# Editing a minibinder against an ascorbate-specific PTS EIIA component

Target, the ascorbate-specific PTS system EIIA component of Lacrimispora (possibly a single domain): MSIINEKCIALRLDASDAQEGIVKAGQVLLQEGYIRQEYIDAMLKNFEKNGPYFAIAPGFAMPHARPEDGVIQSGISLITLKTPVPFGSSNDPVKLIMALATSSDNEHLEFMTKIAGILGKEQVIERLYQCMTADEAMSIINND

Starting binder, 64 residues: QAKLLSLEAEDDDDSGDFYVEMTFEVNDEIFEFELYTEDDNDKERRRRFDLGYNLMRFFAIYFR

Predicted complex (target, then binder):
Amino acid sequence: MSIINEKCIALRLDASDAQEGIVKAGQVLLQEGYIRQEYIDAMLKNFEKNGPYFAIAPGFAMPHARPEDGVIQSGISLITLKTPVPFGSSNDPVKLIMALATSSDNEHLEFMTKIAGILGKEQVIERLYQCMTADEAMSIINND
Amino acid sequence: QAKLLSLEAEDDDDSGDFYVEMTFEVNDEIFEFELYTEDDNDKERRRRFDLGYNLMRFFAIYFR
Repeated sequence: MSIINEKCIALRLDASDAQEGIVKAGQVLLQEGYIRQEYIDAMLKNFEKNGPYFAIAPGFAMPHARPEDGVIQSGISLITLKTPVPFGSSNDPVKLIMALATSSDNEHLEFMTKIAGILGKEQVIERLYQCMTADEAMSIINND
Repeated sequence: QAKLLSLEAEDDDDSGDFYVEMTFEVNDEIFEFELYTEDDNDKERRRRFDLGYNLMRFFAIYFR
């Protein structure tokens, strides 16, 4: 089963800074019923407290919070930014954001295992960034 | 609660394989997370090593 719902993909969005990018990635999950608003607030607080440690590959950030911070069901979103933005990381500027919501620590590890496998593939971040449709992005995520 | 127990990283120059293994204790159970690839490109090896290191930091903060 795919780790991402195609309705949770929103491409070529505008964001003026990292915080707006996080909010928009979270709003995709909120609109599709994966999280409550408090989860977006928690992701922003996590960023403020701990810095951009979740910017884990060039151009790619994976904001998240804890299961108890308002996760309704486990899922991820994927957004791309027309204009990449700095998060304050050595991986800046960020242009691909994947918000991660999981209902448990075990599910977090399961999702991260699959995401790490995807990120291990050659040029996958650039290939995802170039997508113009959710179907294109789904094809890359679901195929090796 | 979860905590990081160990981290191993290996870059095999002969085969081009890259391997990072992290071991966590989650609710009194042992969980292992691995990243492995057969890419023999030096740039891709460095990229994957950096990814493994960033994932180590990621998990250290998440499971703190």

The site combines a hydrophobic target surface (Tyr53, Phe54, Ile56, Leu109, Met112, Ala116, Leu119) with polar neighbors including His64, Arg66, Asp105 and Glu122. The binder meets it with a helix and two strands. All structures and outcomes here are computed, not measured.

## Mutant 1: A2K, F33T, Y62Q

The predicted effect of A2K, F33T and Y62Q on binding is strongly detrimental. Binder Phe33 originally rests on target Met112, Thr113 and Ala116, while binder Tyr62 hydrogen-bonds to target Arg66 and Asp105. Losing both rings may be costly, but the mutant cannot be placed reliably. The start remains the running best.

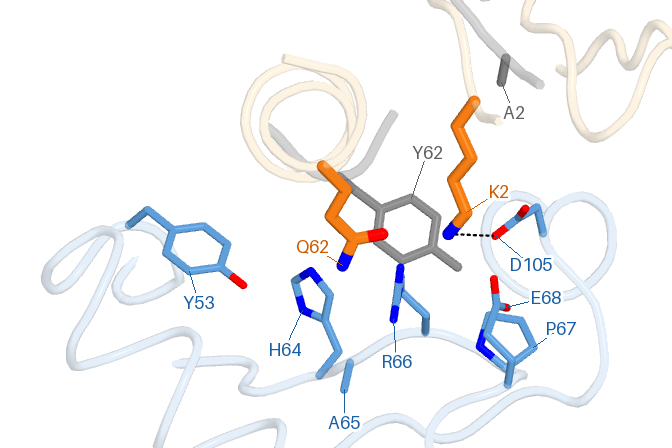
Y62Q and A2K near target His64, Arg66 and Asp105, with old side chains gray, new ones orange and target residues blue. Each close-up shows one of several predicted models, with close polar atoms joined by dashes; only those that persist from model to model count as bonds in the text.

## Mutant 2: R47W, R57L

The R47W/R57L variant is predicted to lose much of its affinity. Binder Arg47 hydrogen-bonds to the target backbone from Leu119 to Lys121, whereas binder Arg57 only grazes target Tyr53. No dependable pose shows what their replacements do.

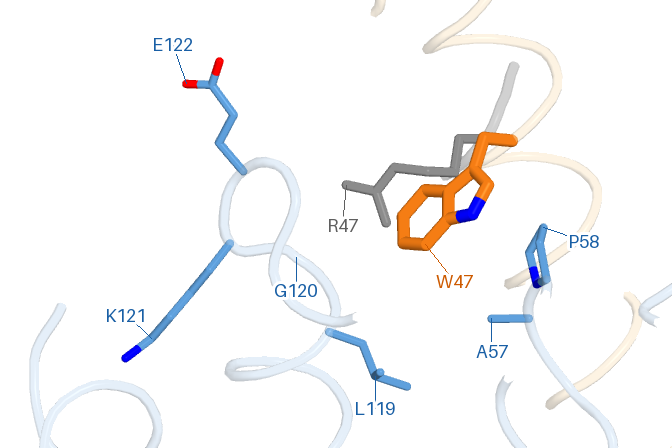
R47W beside target Leu119, Gly120 and Lys121.

## Mutant 3: L51F, N54T, F59Y

Provided L51F, N54T and F59Y are present, the binder's hold is expected to loosen sharply. Binder Leu51 lies against target Ile56, whose backbone bonds to binder Asn54. Shorter threonine might miss that hydrogen bond, though the new arrangement is uncertain.

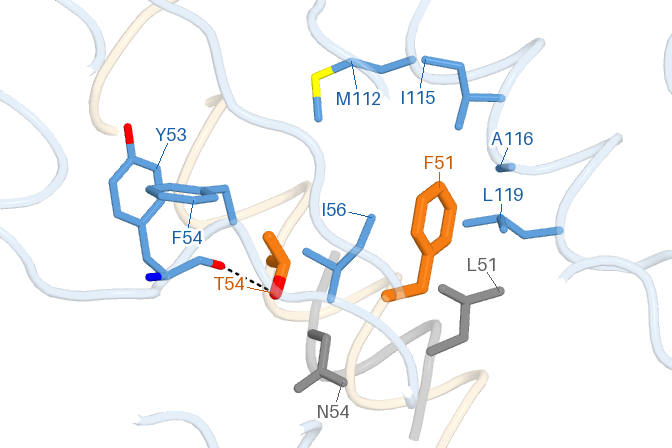
L51F and N54T near target Ile56 and Leu119.

## Mutant 4: F24I, L55I, F59L

With F24I, L55I and F59L, the modelled hold tightens. Binder Ile55 settles against target Met112 and Ala116, which leucine only brushed. Binder Leu59 keeps target Leu109 but gives up Met112, and binder Ile24 just reaches Leu109. A better hydrophobic fit is plausible, though no edit is isolated. All three carry forward.

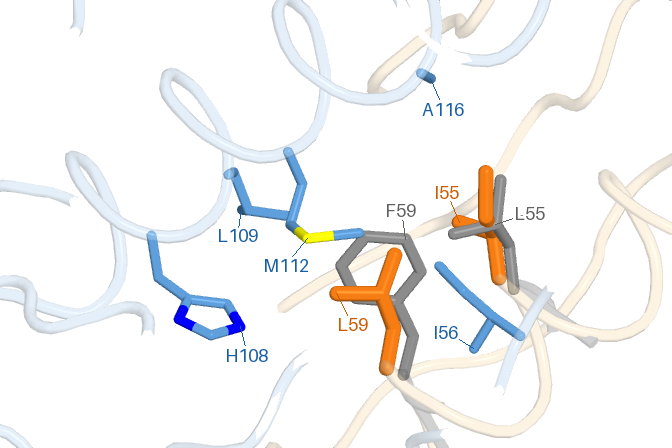
F59L and L55I against target Leu109, Met112 and Ala116.

## Mutant 5: R48H, F58L

R48H and F58L in the binder strengthen predicted binding. Binder His48 preserves the backbone hydrogen bond to target Gly120. Binder Leu58 stays in the pocket of target Tyr53, Phe54, Ile56, Met62 and His64, but no longer reaches His108 or Met112. These contacts do not explain the gain. Both edits carry forward.

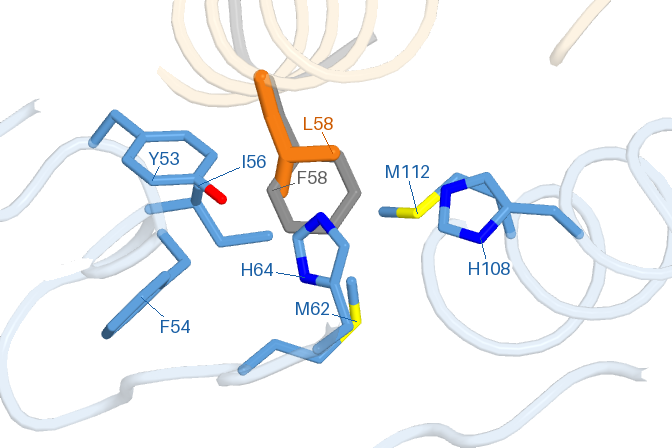
F58L among target Tyr53, Phe54, Ile56, Met62 and His64.

## Mutant 6: L35A, I55L, L58R

Flagging L35A, I55L and L58R: predicted to be far looser than the running best. Binder Leu35 and Ile55 both contact target Ala116 beforehand, and binder Leu58 fills the largely nonpolar pocket. Burying arginine there is probably expensive, but no reliable pose emerges.

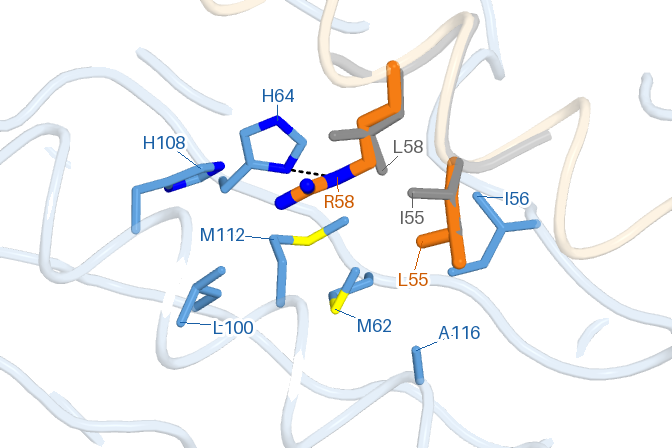
L58R and I55L near target Ile56, Met62 and Met112.

## Mutant 7: R47V, L58D

The computed effect of R47V and L58D is severely detrimental. Binder Val47 loses arginine's bonds to the target backbone. Binder Asp58 hydrogen-bonds to target His64 but abandons Phe54, Ile56 and Met62. That bond probably cannot repay the lost packing and the cost of stripping water from a carboxylate.

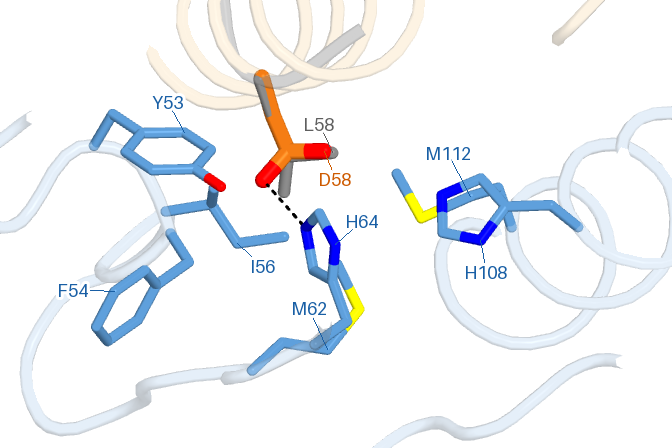
L58D near target Tyr53, Met62 and His64.

## Mutant 8: E44H, R47F, N54I

The E44H/R47F/N54I variant is expected to lose substantial affinity. Binder Glu44 is peripheral, but the Arg47 and Asn54 it accompanies both hydrogen-bond to target backbone. Their nonpolar replacements cannot, and the mutant's placement is unresolved.

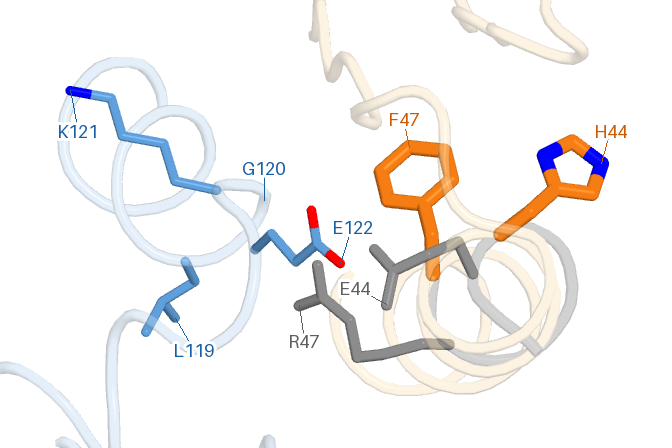
R47F and E44H, overlaid on the earlier pose, near target Gly120 and Glu122.

## Mutant 9: V26H, F31Y, Y36R

Provided V26H, F31Y and Y36R are present, the predicted hold stays about the same. Binder His26 adds a hydrogen bond to target Asn106, and binder Tyr31 retains target Leu109. Nearby packing is both gained and lost, perhaps evening things out. The running best stands.

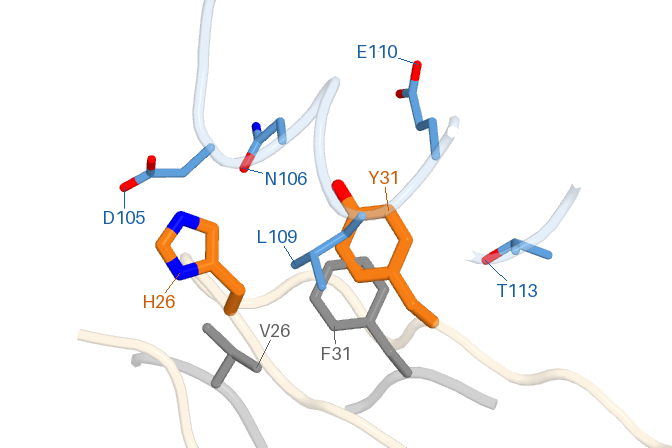
V26H and F31Y near target Asp105, Asn106 and Leu109.

## Mutant 10: Y36K, L51F, L59E

With Y36K, L51F and L59E, the modelled hold loosens. Binder Phe51 adds target Ala57 and Ala116 to its contacts, while binder Arg47 loses backbone bonds. Binder Glu59 trades target Leu109 for a hydrogen bond to His108, possibly a poor exchange beside a hydrophobic surface.

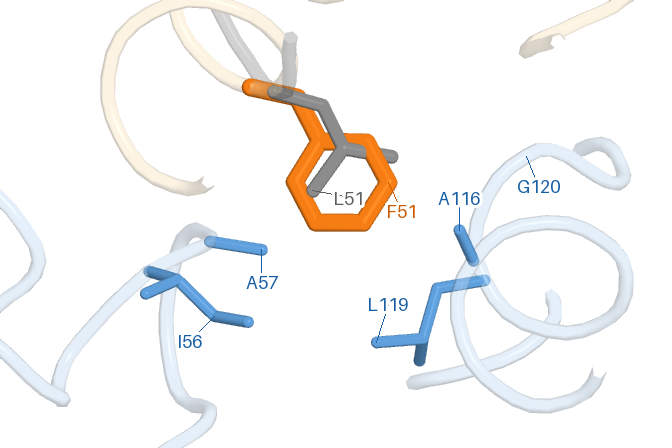
L51F among target Ile56, Ala57, Ala116 and Leu119.

## Mutant 11: F31Y, L35M, R47E

F31Y, L35M and R47E in the binder strengthen computed binding. Binder Tyr31 hydrogen-bonds to target Asn106 while keeping Leu109, and binder Met35 extends from target Ala116 to Gly120. Binder Glu47 gives up arginine's backbone bonds, so these appear dispensable here. All three edits carry forward.

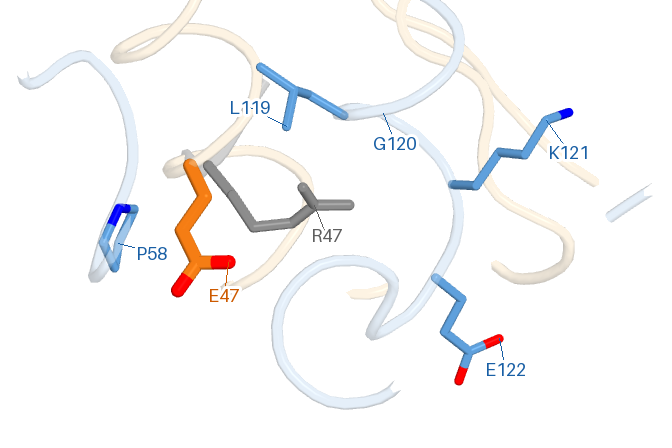
R47E near target Pro58, Leu119, Gly120 and Lys121.

## Mutant 12: T37L, I55T, Y62I

Flagging T37L, I55T and Y62I: expected to be much looser than the running best. Threonine puts a hydroxyl where binder Ile55 meets target Met112 and Ala116, and binder Ile62 cannot reproduce tyrosine's bond to target Asp105. Either could matter, but the pose is uncertain.

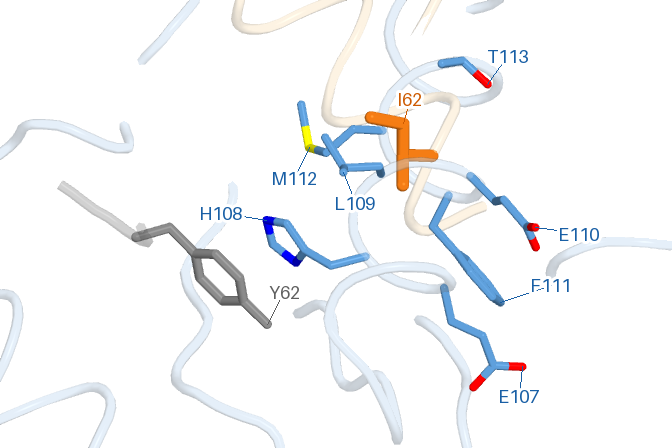
Y62I, overlaid on the earlier pose, with target His108, Leu109 and Met112.

## Mutant 13: F33H, E44N, L51F

The predicted effect of F33H, E44N and L51F is strongly detrimental. Binder His33 keeps target Thr113 but loses Met112 and Ala116. Binder Phe51 again gains contacts while its neighbors Met35, His48 and Ile55 lose some, suggesting that the ring crowds them.

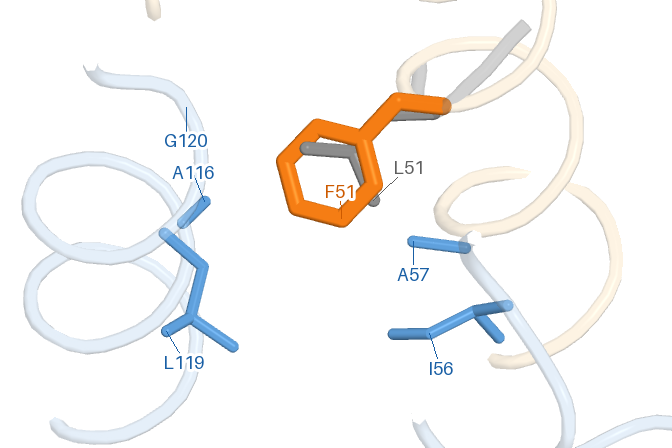
L51F near target Ile56, Ala116, Leu119 and Gly120.

## Mutant 14: D39K, G52M, R64Q

The D39K/G52M/R64Q variant is predicted to gain affinity. None of the new residues contacts the target steadily, but like-charge pairings disappear: binder Asp39 with target Glu122, and binder Arg64 with target Lys49. Reduced repulsion may outweigh the lost hydrogen bond to target Asn50. All three carry forward.

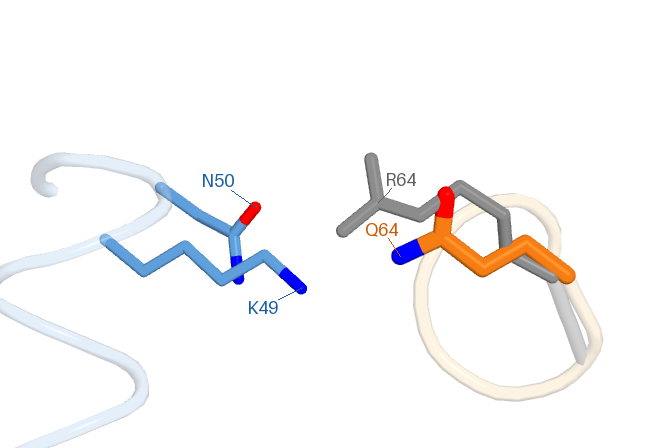
R64Q beside target Lys49 and Asn50.

## Mutant 15: M35Q, L58I, I61M

Provided M35Q, L58I and I61M are present, the hold is expected to loosen greatly. Binder Gln35 swaps packing for backbone hydrogen bonds at target Ala116 and Gly120, and binder Phe33 and Ile55 lose Ala116. Binder Ile58 exchanges target Met62 for Met112, while binder Met61 keeps its partners. Added polarity or altered branching may be responsible.

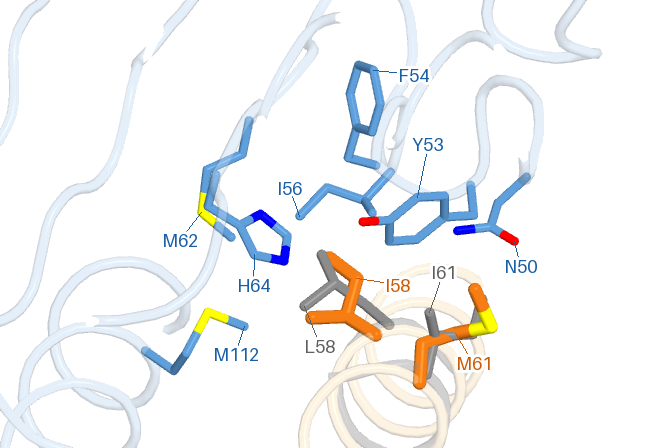
L58I and I61M near target Asn50, Tyr53 and Met62.

## Mutant 16: V20I, E34V, M35I

With V20I, E34V and M35I, the computed hold is essentially unchanged. Binder Ile35 covers target Ala116 and Gly120 as methionine does, and the other edited residues hardly engage. Some packing is lost elsewhere without evident cost. The running best stands.

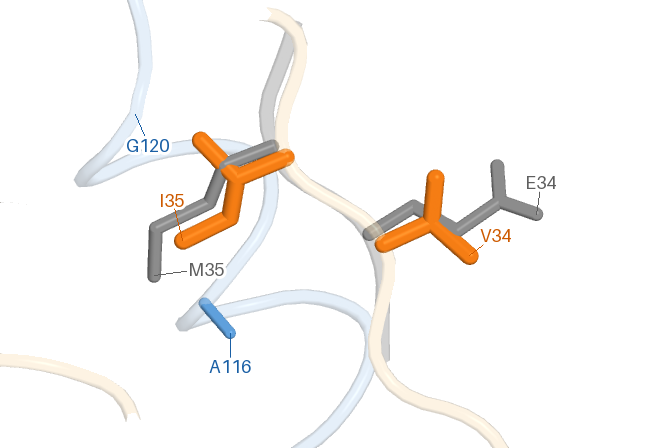
M35I and E34V near target Ala116 and Gly120.

## Mutant 17: L58Q, L59V, Y62E

L58Q, L59V and Y62E in the binder weaken predicted binding drastically. The pocket-filling binder Leu58 turns polar, and an acid replaces binder Tyr62 beside target Asp105. Lost packing and repulsion are plausible, without a trustworthy pose to check them.

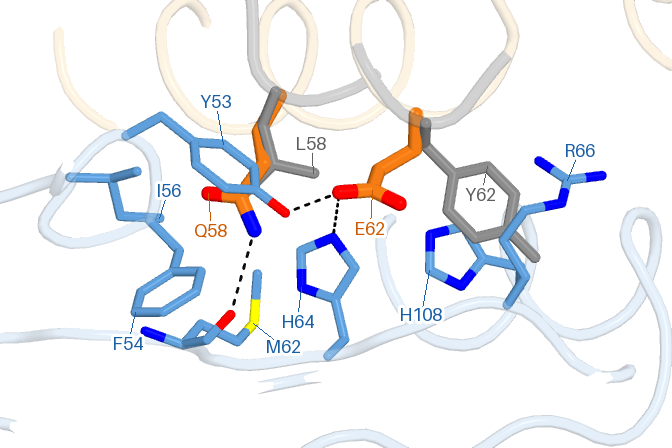
Y62E and L58Q near target Tyr53, His64 and Arg66.

## Mutant 18: E32L, E44K, L58A

Flagging E32L, E44K and L58A: modelled as looser than the running best. Binder Lys44 gains a salt bridge to target Glu122, but binder Ala58 reaches only target Tyr53. The underfilled pocket probably costs more than the ion pair returns.

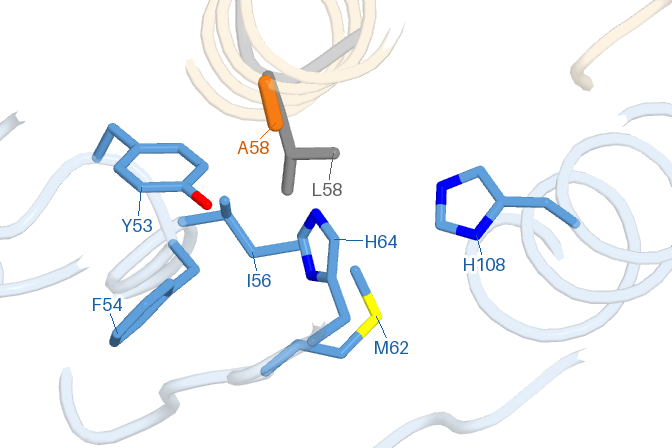
L58A near target Tyr53, Phe54, Ile56 and Met62.

## Mutant 19: I24S, Y31E, Q64N

The predicted effect of I24S, Y31E and Q64N is severely detrimental. Binder Glu31 loses tyrosine's contacts with target Asn106 and Leu109, and binder Val26 and Phe33 also shed packing. The polar replacements may unsettle the strands' hydrophobic face.

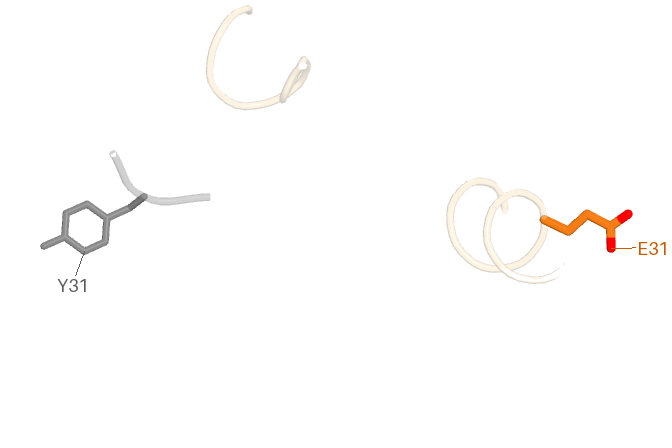
Y31E, with the old binder overlaid on the new pose.

## The final design

Mutant 14 is the overall best, predicted to bind far better than the start. It carries F24I, F31Y, L35M, D39K, R47E, R48H, G52M, L55I, F58L, F59L and R64Q.

Final binder: QAKLLSLEAEDDDDSGDFYVEMTIEVNDEIYEFEMYTEKDNDKERREHFDLMYNIMRLLAIYFQ

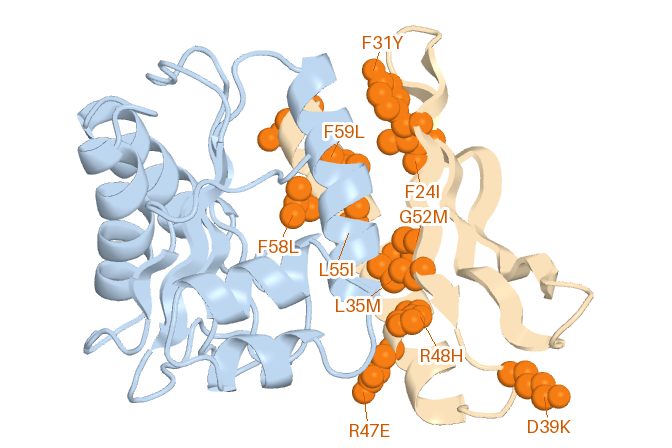
The final complex, target pale blue and binder pale orange, with side chains that differ from the start as orange spheres.

## What this target wants

Because the edits come in groups, preferences at single positions are inferences. On the binder helix, the predictions favor aliphatic side chains: Leu58 in the pocket around target Phe54 and Met62, supported by binder Leu51, Ile55 and Leu59. They also favor keeping binder Asn54 bonded to the backbone of target Ile56, and binder Tyr62 against target His64, Arg66 and Asp105.

On the binder strands, they favor aromatic residues at 31 and 33 over target Leu109 and Met112, and methionine or isoleucine at 35 over target Ala116.

They disfavor charged, polar or tiny residues at binder position 58, and possibly even isoleucine there. Also best avoided are phenylalanine at 51, losing the ring at 62, like charges near target Lys49 and Glu122, and hydrogen bonds gained at the expense of hydrophobic packing.